Nanobody substitutions against a 4Fe-4S Mo/W bis-MGD-type domain-containing protein

The target, a 4Fe-4S Mo/W bis-MGD-type domain-containing protein from Synergistota (possibly a single domain of it): MIEKEFTCVVCPNGCSIKVGYEEGTPPKLISAEGARCPRGKSWAKQEIENPMRTFSSSVIVSGGDFLEASVRLTKPIPLAKIFEVMAEIKKIRLAAPLAIGDVVLANPAGTETEVIVTRNVPVKRQAL

The starting nanobody, numbered sequentially along the chain: QVQLVESGGGLVQAGDSLRLSCAASGRTFSIIFMAWFRQAPGKEREFVAAIFWSGGKTYYADSVRGRFTISKDNAKNTVNLRMNSLKSEDTAIYYCAAFVAVERSGGGYPDSKIYWGQGTQVTVSS

Modelled complex:
């Protein structure tokens, strides 16, 4: 049994969670101590057995005030799928205007998430 | 902020070997995985190989499986790509990427982000 310590990220308390787990494919959680809420225990189990992640990135924009727009995933995806989704996002080219919330990619790598714009990009303005 | 610096690119002959390296640096961070991508002229950026920091599990694109080996050095926050039996179709700019937990006040891993290096050119002539 292997021991590891996390600082919980699901609430402001930042509980220190000590986990015991067995290596494997996937690893198996054996114990989790120190969580003060049910969400902390669930988070620790998922972190060991099937880690999920979200992230932000950017896409190239033509005809806008900015050359890029920030984007993010709407749902976490399996860690093992991240690099496939990164590659799909890097293929995207968009034209202004863009609005926050615009979906620019759906179901990348079969992950059932969406990639949405997180920055408004208006059509390019004349310089003052 | 995390910075990635690639090194090891160059001009080689078909059949030769090269080793690429990428070092991650910056304020407090923990690497979740690092990866190599490449982009040939006129083509889209494609996945090459990845290695997870915990457990060291590796993944390879079919086009490089058996020829390329990804490895890591935890102490130096460095990933390496050993490229053997290079072919002309391996000519590309090779980009390092890292998925990292970026520590913020309050403890734990409040953010995870992807960082890219600026790339290193590998040219394989026949």
């Amino acid at each position: 049994m292997i021991e590891k310590e996390f600082t919980c990220v699901v609430c402001p308390n930042g509980c220190s969670i000590k986990v015991g787990y067995e290596e494997g494919t996937p690893p198996k959680l054996i114990s989790a101590e120190g969580a003060r809420c049910p969400r902390g225990k669930s988070w620790a189990k998922q972190e060991i057995e099937n880690p999920m992640r979200t992230f932000s990135s950017s896409v190239i924009v033509s005809g806008g005030d900015f050359l890029e727009a920030s984007v993010r995933l709407t749902k976490p995806i399996p860690l093992a799928k991240i690099f496939e989704v990164m590659a799909e996002i890097k293929k995207i080219r968009l034209a202004a205007p863009l609005a926050i919330g615009d979906v620019v990619l759906a179901n990348p790598a079969g992950t059932e998430t969406e990639v949405i714009v997180t920055r408004n990009v208006p059509v390019k303005r004349q310089a003052l | 902020q995390v910075q990635l610096v690639e090194s090891g690119g160059g001009l080689v002959q078909a059949g030769d070997s090269l080793r690429l390296s990428c070092a991650a640096s910056g304020r407090t961070f923990s690497i979740i995985f690092m990866a190599w991508f490449r982009q040939a002229p006129g083509k889209e950026r494609e996945f090459v190989a990845a290695i997870f920091w915990s457990g060291g599990k590796t993944y390879y694109a079919d086009s490089v499986r058996g020829r390329f080996t990804i490895s890591k050095d935890n102490a130096k926050n460095t990933v390496n790509l050993r490229m053997n039996s290079l072919k002309s179709e391996d000519t590309a700019i090779y980009y390092c990427a890292a998925f990292v937990a970026v520590e913020r006040s309050g403890g734990g891993y409040p953010d995870s982000k992807i960082y890219w290096g600026q790339g290193t050119q590998v040219t394989v002539s026949s």

All structures and binding outcomes here are computational predictions, not measurements.

Trial 1. F33Y in CDR1, K57Y in CDR2 and S112D in CDR3 are made in the starting design, which has no reliable pose and hence no assignable contacts. The set is predicted to destabilize the complex. The variant cannot be placed reliably either, so the cause is unclear.

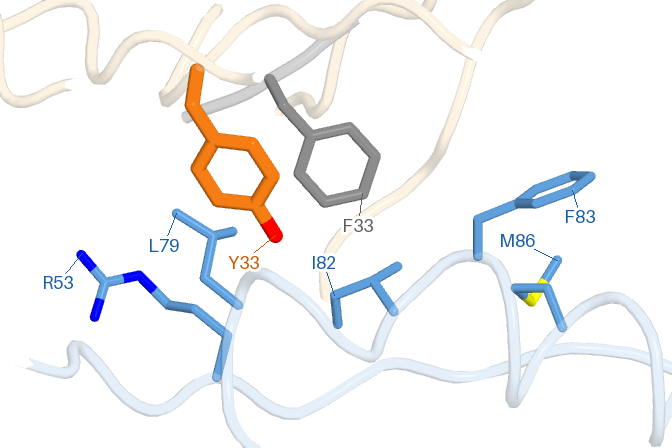
F33Y near target Arg53, Leu79, Ile82, Phe83 and Met86, with the old side chain gray, the new one orange and target residues blue. Each close-up shows one of several predicted models, with close polar atoms joined by dashes; the text follows the consensus of the predictions, so the two can differ.

Trial 2. G107L, G108V and I114L alter three CDR3 residues of the starting design, their contacts unknown. Together they are predicted to destabilize the complex. Replacing glycines restricts a loop's conformations, but no dependable pose shows whether that matters here.

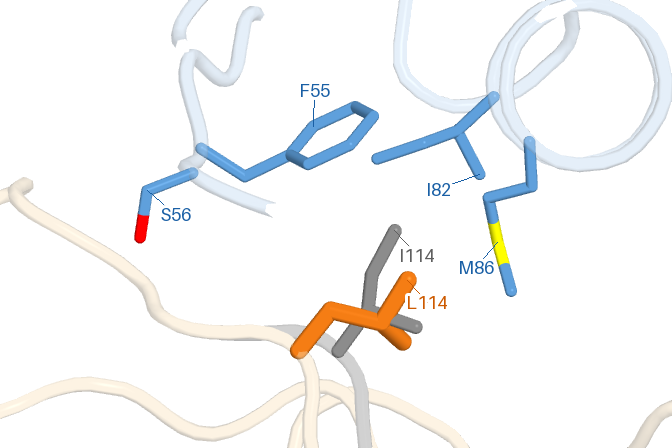
I114L near target Phe55, Ser56, Ile82 and Met86.

Trial 3. I32V, F52I, G106A and G108K span all three CDRs, again without known contacts. The predicted stability of the complex is essentially unchanged. The pose stays uncertain, and the starting design remains the current lead.

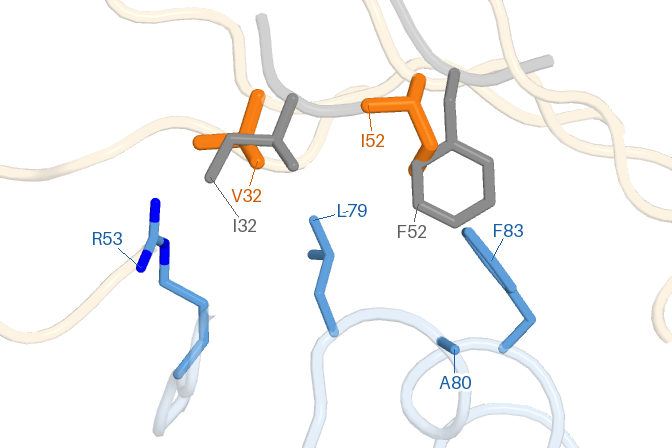
F52I and I32V near target Arg53, Leu79, Ala80 and Phe83.

Trial 4. I114R exchanges a hydrophobic CDR3 residue, with no established partner, for a long cationic one. It is predicted to destabilize the complex. Losing a nonpolar side chain may be responsible, though neither design has a pose firm enough to tell.

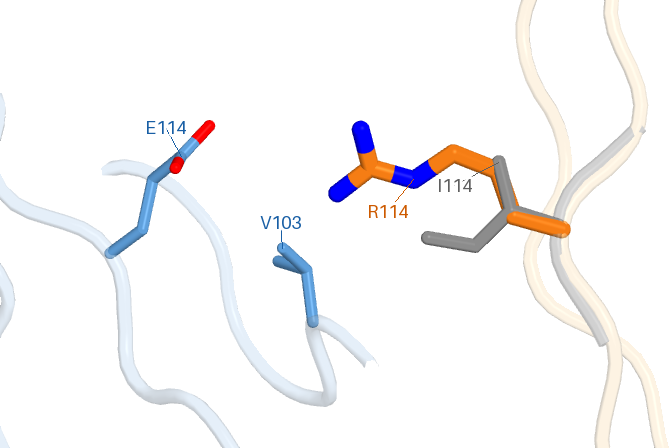
I114R near target Val103 and Glu114, with the old binder laid onto the new pose.

Trial 5. F99N, Y109F and K113S change three CDR3 residues whose contacts are likewise undefined. The combination is predicted to stabilize the complex greatly and becomes the current lead. A credible pose appears, in which Asn99 grazes target Phe55, Ser113 grazes target Ser56, and Phe109 has no consistent partner. Such sparse contacts do not explain the gain, and no one substitution can be credited.

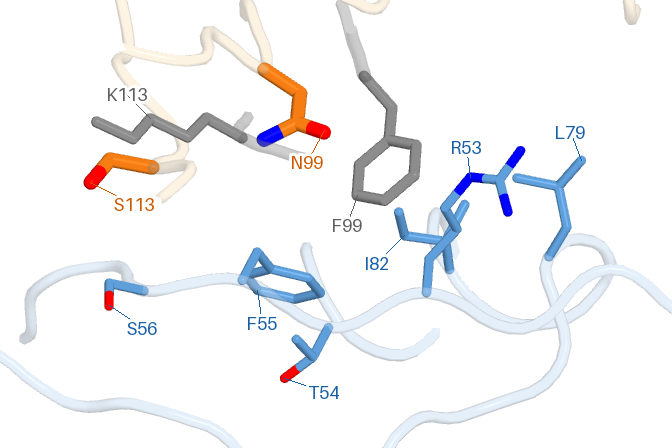
F99N and K113S near target Arg53, Thr54, Phe55, Ser56, Leu79 and Ile82.

Trial 6. F52M, K57R, N99L and S113R come together. In the current lead, Phe52 rests on target Leu79, Lys57 has no lasting contact, and Asn99 and Ser113 only brush the target. Predicted to stabilize the complex, this variant becomes the current lead.

The pose shifts. Met52 keeps the Leu79 contact, Leu99 packs against target Arg53 and Phe55, Arg113 skims target Ser56 to Ser58, and Arg57 remains unengaged. Binder Phe33 and Tyr59 now reach Leu79 too, and the backbone of binder Ser112 gains a hydrogen bond to Ser56. Fuller nonpolar packing probably contributes, although this trial cannot apportion the gain.

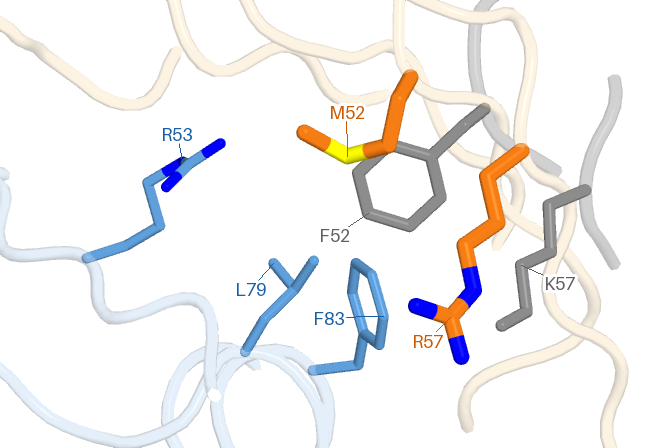
F52M and K57R near target Arg53, Leu79 and Phe83.

Trial 7. F33M, S54E and F109L are combined. Phe33 lies against target Leu79, Ile82, Phe83 and Met86, Ser54 lightly touches target Glu5, Phe6 and Thr7, and Phe109 has no regular partner. The set is predicted to destabilize the complex severely. No reliable pose survives. Loss of the aromatic ring at 33 and a new negative charge near Glu5 are both plausible causes.

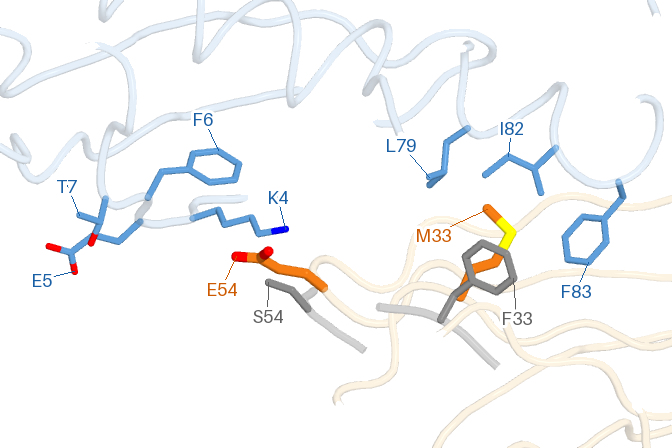
F33M and S54E near target Lys4 to Thr7, Leu79, Ile82 and Phe83.

Trial 8. S112L replaces a residue whose backbone makes two hydrogen bonds with target Ser56. The substitution is predicted to destabilize the complex. Leu112 packs against target Phe55 but keeps only the bond between backbones. Binder Tyr59 also loses target Leu79, while binder Phe37 gains target Ala87. The added bulk seems to disturb the fit by more than its packing repays.

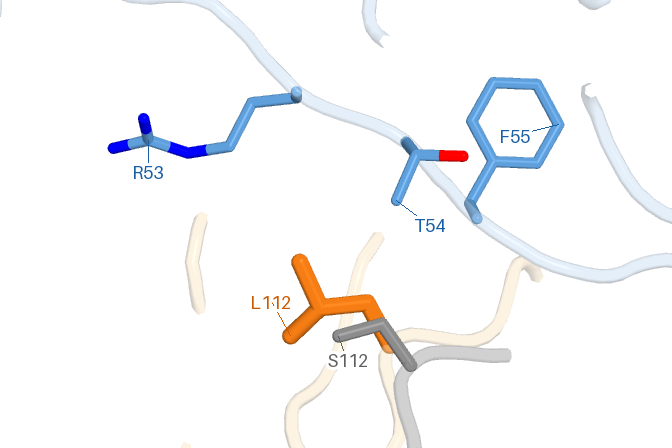
S112L near target Arg53, Thr54 and Phe55.

Trial 9. F33N puts a small amide in place of the ring that contacts target Leu79, Ile82, Phe83 and Met86. On its own, it is predicted to destabilize the complex sharply. The binder no longer settles into a definite pose, presumably because asparagine can neither cover this hydrophobic patch nor find hydrogen-bond partners among its side chains.

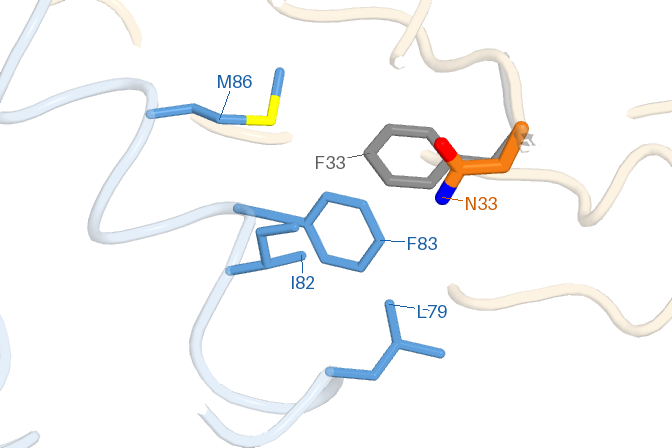
F33N near target Leu79, Ile82, Phe83 and Met86, with the variant laid onto the earlier design's pose.

Trial 10. L99N restores asparagine where leucine packs against target Arg53 and Phe55. This reversal is predicted to destabilize the complex greatly. Asn99 only grazes Phe55 and binder Phe33 loses target Leu79, although binder Phe109 picks up target Met52 and Pro76. Leucine's nonpolar surface appears to matter, which suggests that N99L supplied part of the gain in trial 6.

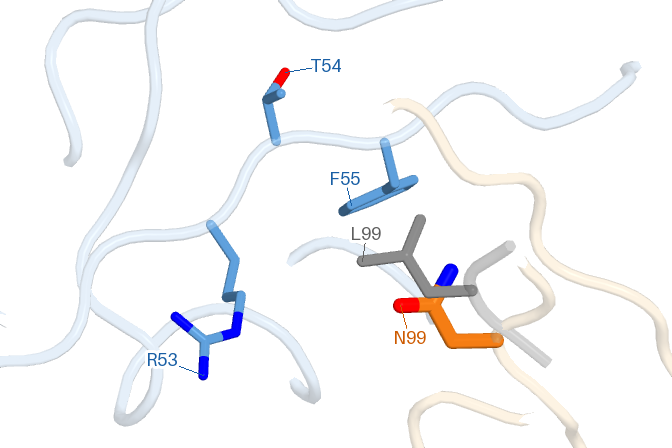
L99N near target Arg53, Thr54 and Phe55.

Trial 11. F33Y, now alone, adds a hydroxyl to the ring seated on target Leu79, Ile82, Phe83 and Met86. It is predicted to destabilize the complex severely. Once more the pose becomes uncertain. Aromatic character is apparently not enough, since the site may offer a hydroxyl neither room nor a polar partner.

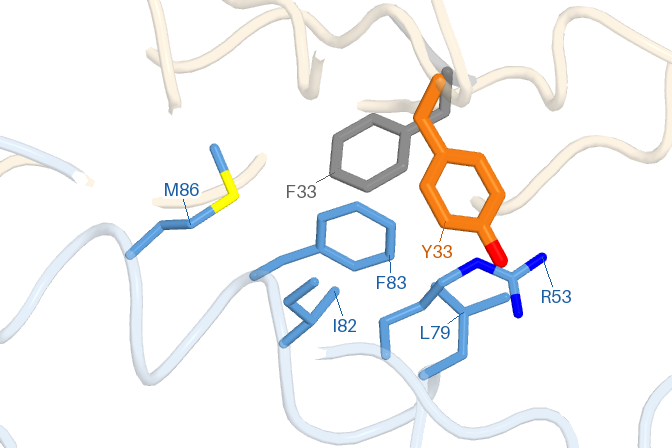
F33Y near target Arg53, Leu79, Ile82, Phe83 and Met86, with the variant laid onto the earlier design's pose.

Trial 12. I32Y, Y59F, F109I and I114L are made together. Ile32 brushes target Arg53, Tyr59 lies on target Leu79 and Phe83, and Phe109 is unengaged. Ile114 packs against target Phe55 and Met86 and shares a backbone hydrogen bond with target Ser56. The four are predicted to destabilize the complex substantially. Contacts at 32 and 109 are unchanged, but Phe59 keeps only Phe83 and Leu114 only Met86. These losses are the likeliest cause, though neither substitution is isolated.

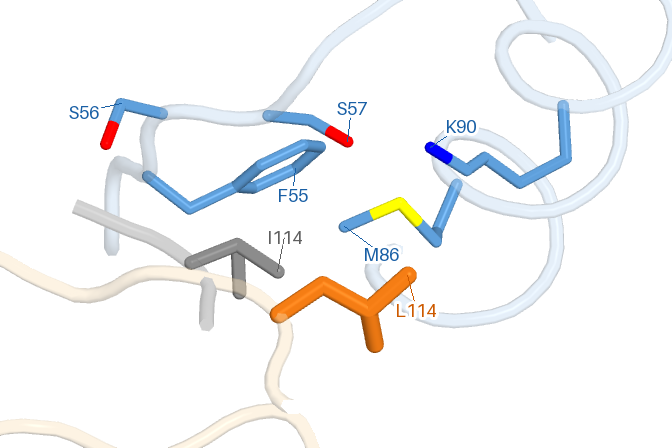
I114L near target Phe55, Ser56, Ser57, Met86 and Lys90.

Trial 13. F33D, S54T, Y59F and F109Q are combined. Phe33 and Tyr59 sit on the target's Leu79 and Phe83 patch, Ser54 skims target Glu5 to Thr7, and Phe109 has no steady contact. This variant is predicted to destabilize the complex greatly.

In a shifted pose, Asp33 forms a salt bridge with target Arg53 and retains only Leu79 of the patch. Thr54 meets target Phe6, Phe59 trades Phe83 for target Pro51, and Gln109 hydrogen-bonds to the backbone of target Met52. Binder Phe37 and Arg45 lose target Met86 and Lys90, respectively. The new contacts probably cannot repay the lost hydrophobic packing.

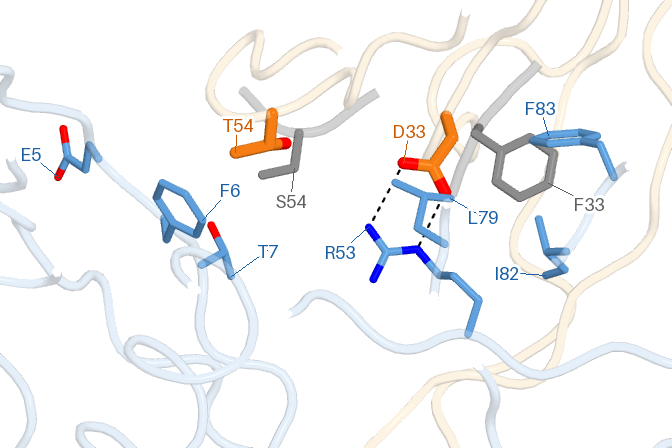
F33D and S54T near target Glu5 to Thr7, Arg53, Leu79, Ile82 and Phe83.

Trial 14. F109D places a negative charge at a CDR3 position with no persistent target contact. It is predicted to destabilize the complex markedly. The pose moves, and Asp109 comes to rest against target Ser56. That contact does not explain the loss, and the carboxylate may instead alter the loop's conformation.

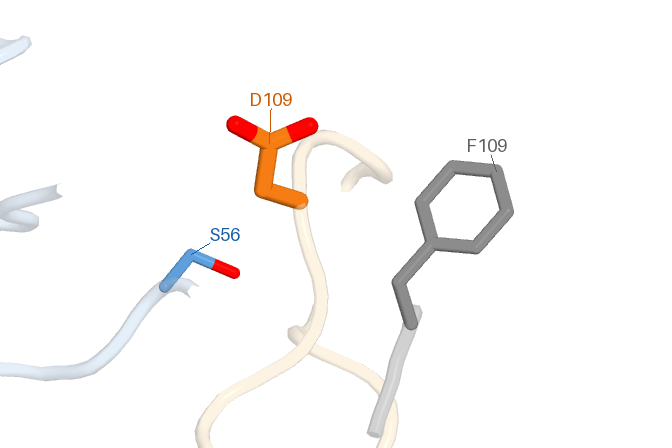
F109D near target Ser56, with the old binder laid onto the new pose.

Trial 15. F109W enlarges the same unengaged side chain. The complex is predicted to be about as stable as before, and the current lead stands. Trp109 finds no lasting partner either, so its extra surface probably goes unused.

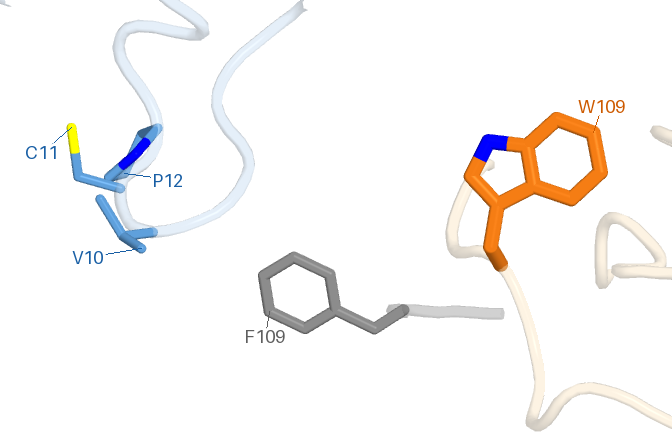
F109W near target Val10, Cys11 and Pro12.

Trial 16. L99A shortens the side chain that contacts target Arg53 and Phe55. The truncation is predicted to destabilize the complex. Ala99 makes no steady contact, although binder Phe37 gains target Ala87. Alanine is probably too short to fill the site, and its smaller penalty relative to asparagine suggests that polarity carries an additional cost.

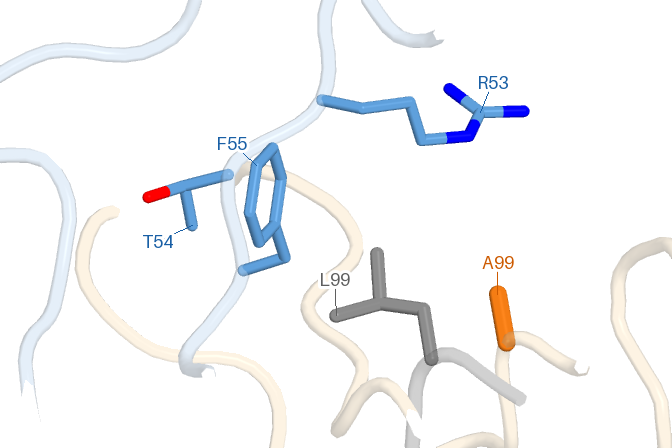
L99A near target Arg53, Thr54 and Phe55.

Trial 17. F109S swaps the unpartnered ring for a small polar group. Predicted stability hardly changes, and the current lead is kept. Ser109 also makes no regular contact. With both serine and tryptophan tolerated, the penalty for aspartate more likely reflects charge than size.

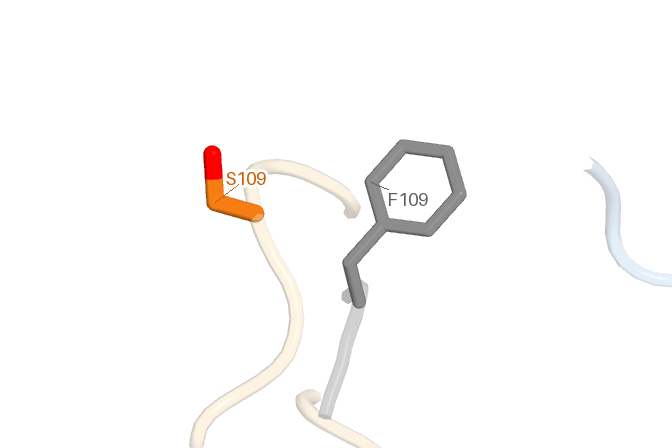
F109S, with the old binder laid onto the new pose and no target residue close enough to be drawn.

Trial 18. S54N lengthens the CDR2 residue that lightly touches target Glu5, Phe6 and Thr7. It is predicted to stabilize the complex and becomes the current lead. Asn54 packs against Phe6 and Thr7 and hydrogen-bonds to the Thr7 backbone. Binder Arg57 gains packing with target Tyr21, a salt bridge with target Glu23 and a hydrogen bond to the backbone of target Ile48. The amide seems to reach the target strand better than serine does, settling the neighboring loop.

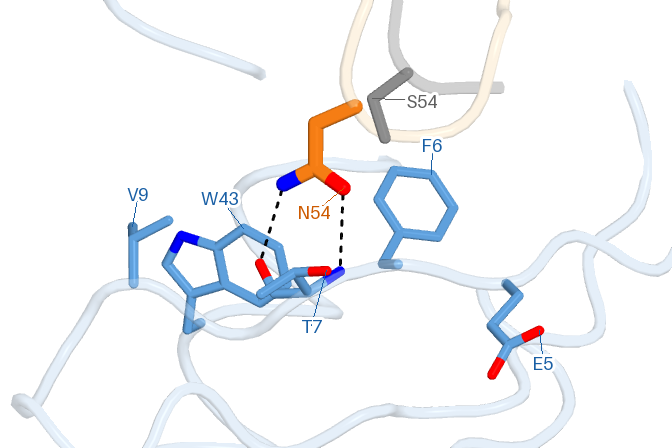
S54N near target Glu5, Phe6, Thr7, Val9 and Trp43.

The best design overall is that of trial 18. It carries F52M, S54N, K57R, F99L, Y109F and K113R, and is predicted to form a far more stable complex than the starting design, with a confidently modelled interface.

Its sequence: QVQLVESGGGLVQAGDSLRLSCAASGRTFSIIFMAWFRQAPGKEREFVAAIMWNGGRTYYADSVRGRFTISKDNAKNTVNLRMNSLKSEDTAIYYCAALVAVERSGGGFPDSRIYWGQGTQVTVSS

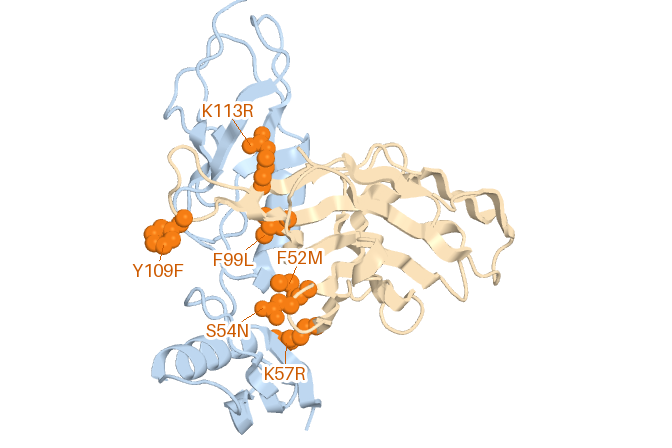
The final complex, with the target pale blue, the binder pale orange and side chains that differ from the start as orange spheres.

The predictions favor a binder that covers the target's helical patch of Leu79, Ile82, Phe83 and Met86 with nonpolar side chains. Binder Phe33 is central, and neither asparagine nor tyrosine replaces it. Met52, Tyr59 and Ala50 surround it, together with framework Phe37, Phe47 and Trp116. At the rim, binder Glu44 pairs with target Lys91.

Along target Arg53 to Ser56, the predictions favor leucine over asparagine or alanine at binder position 99, although Leu99 is not among the main contacts of the final model. They also favor retaining the small Ser112 and the branched Ile114, whose backbones bond to Ser56. In CDR2, a neutral amide at 54 suits the target's Thr7 backbone, while Arg57 reaches target Glu23.

The changes to avoid are polar groups at binder positions 33 and 99, leucine's bulk at 112, and aspartate at 109, a position that otherwise accepts both large and small neutral residues.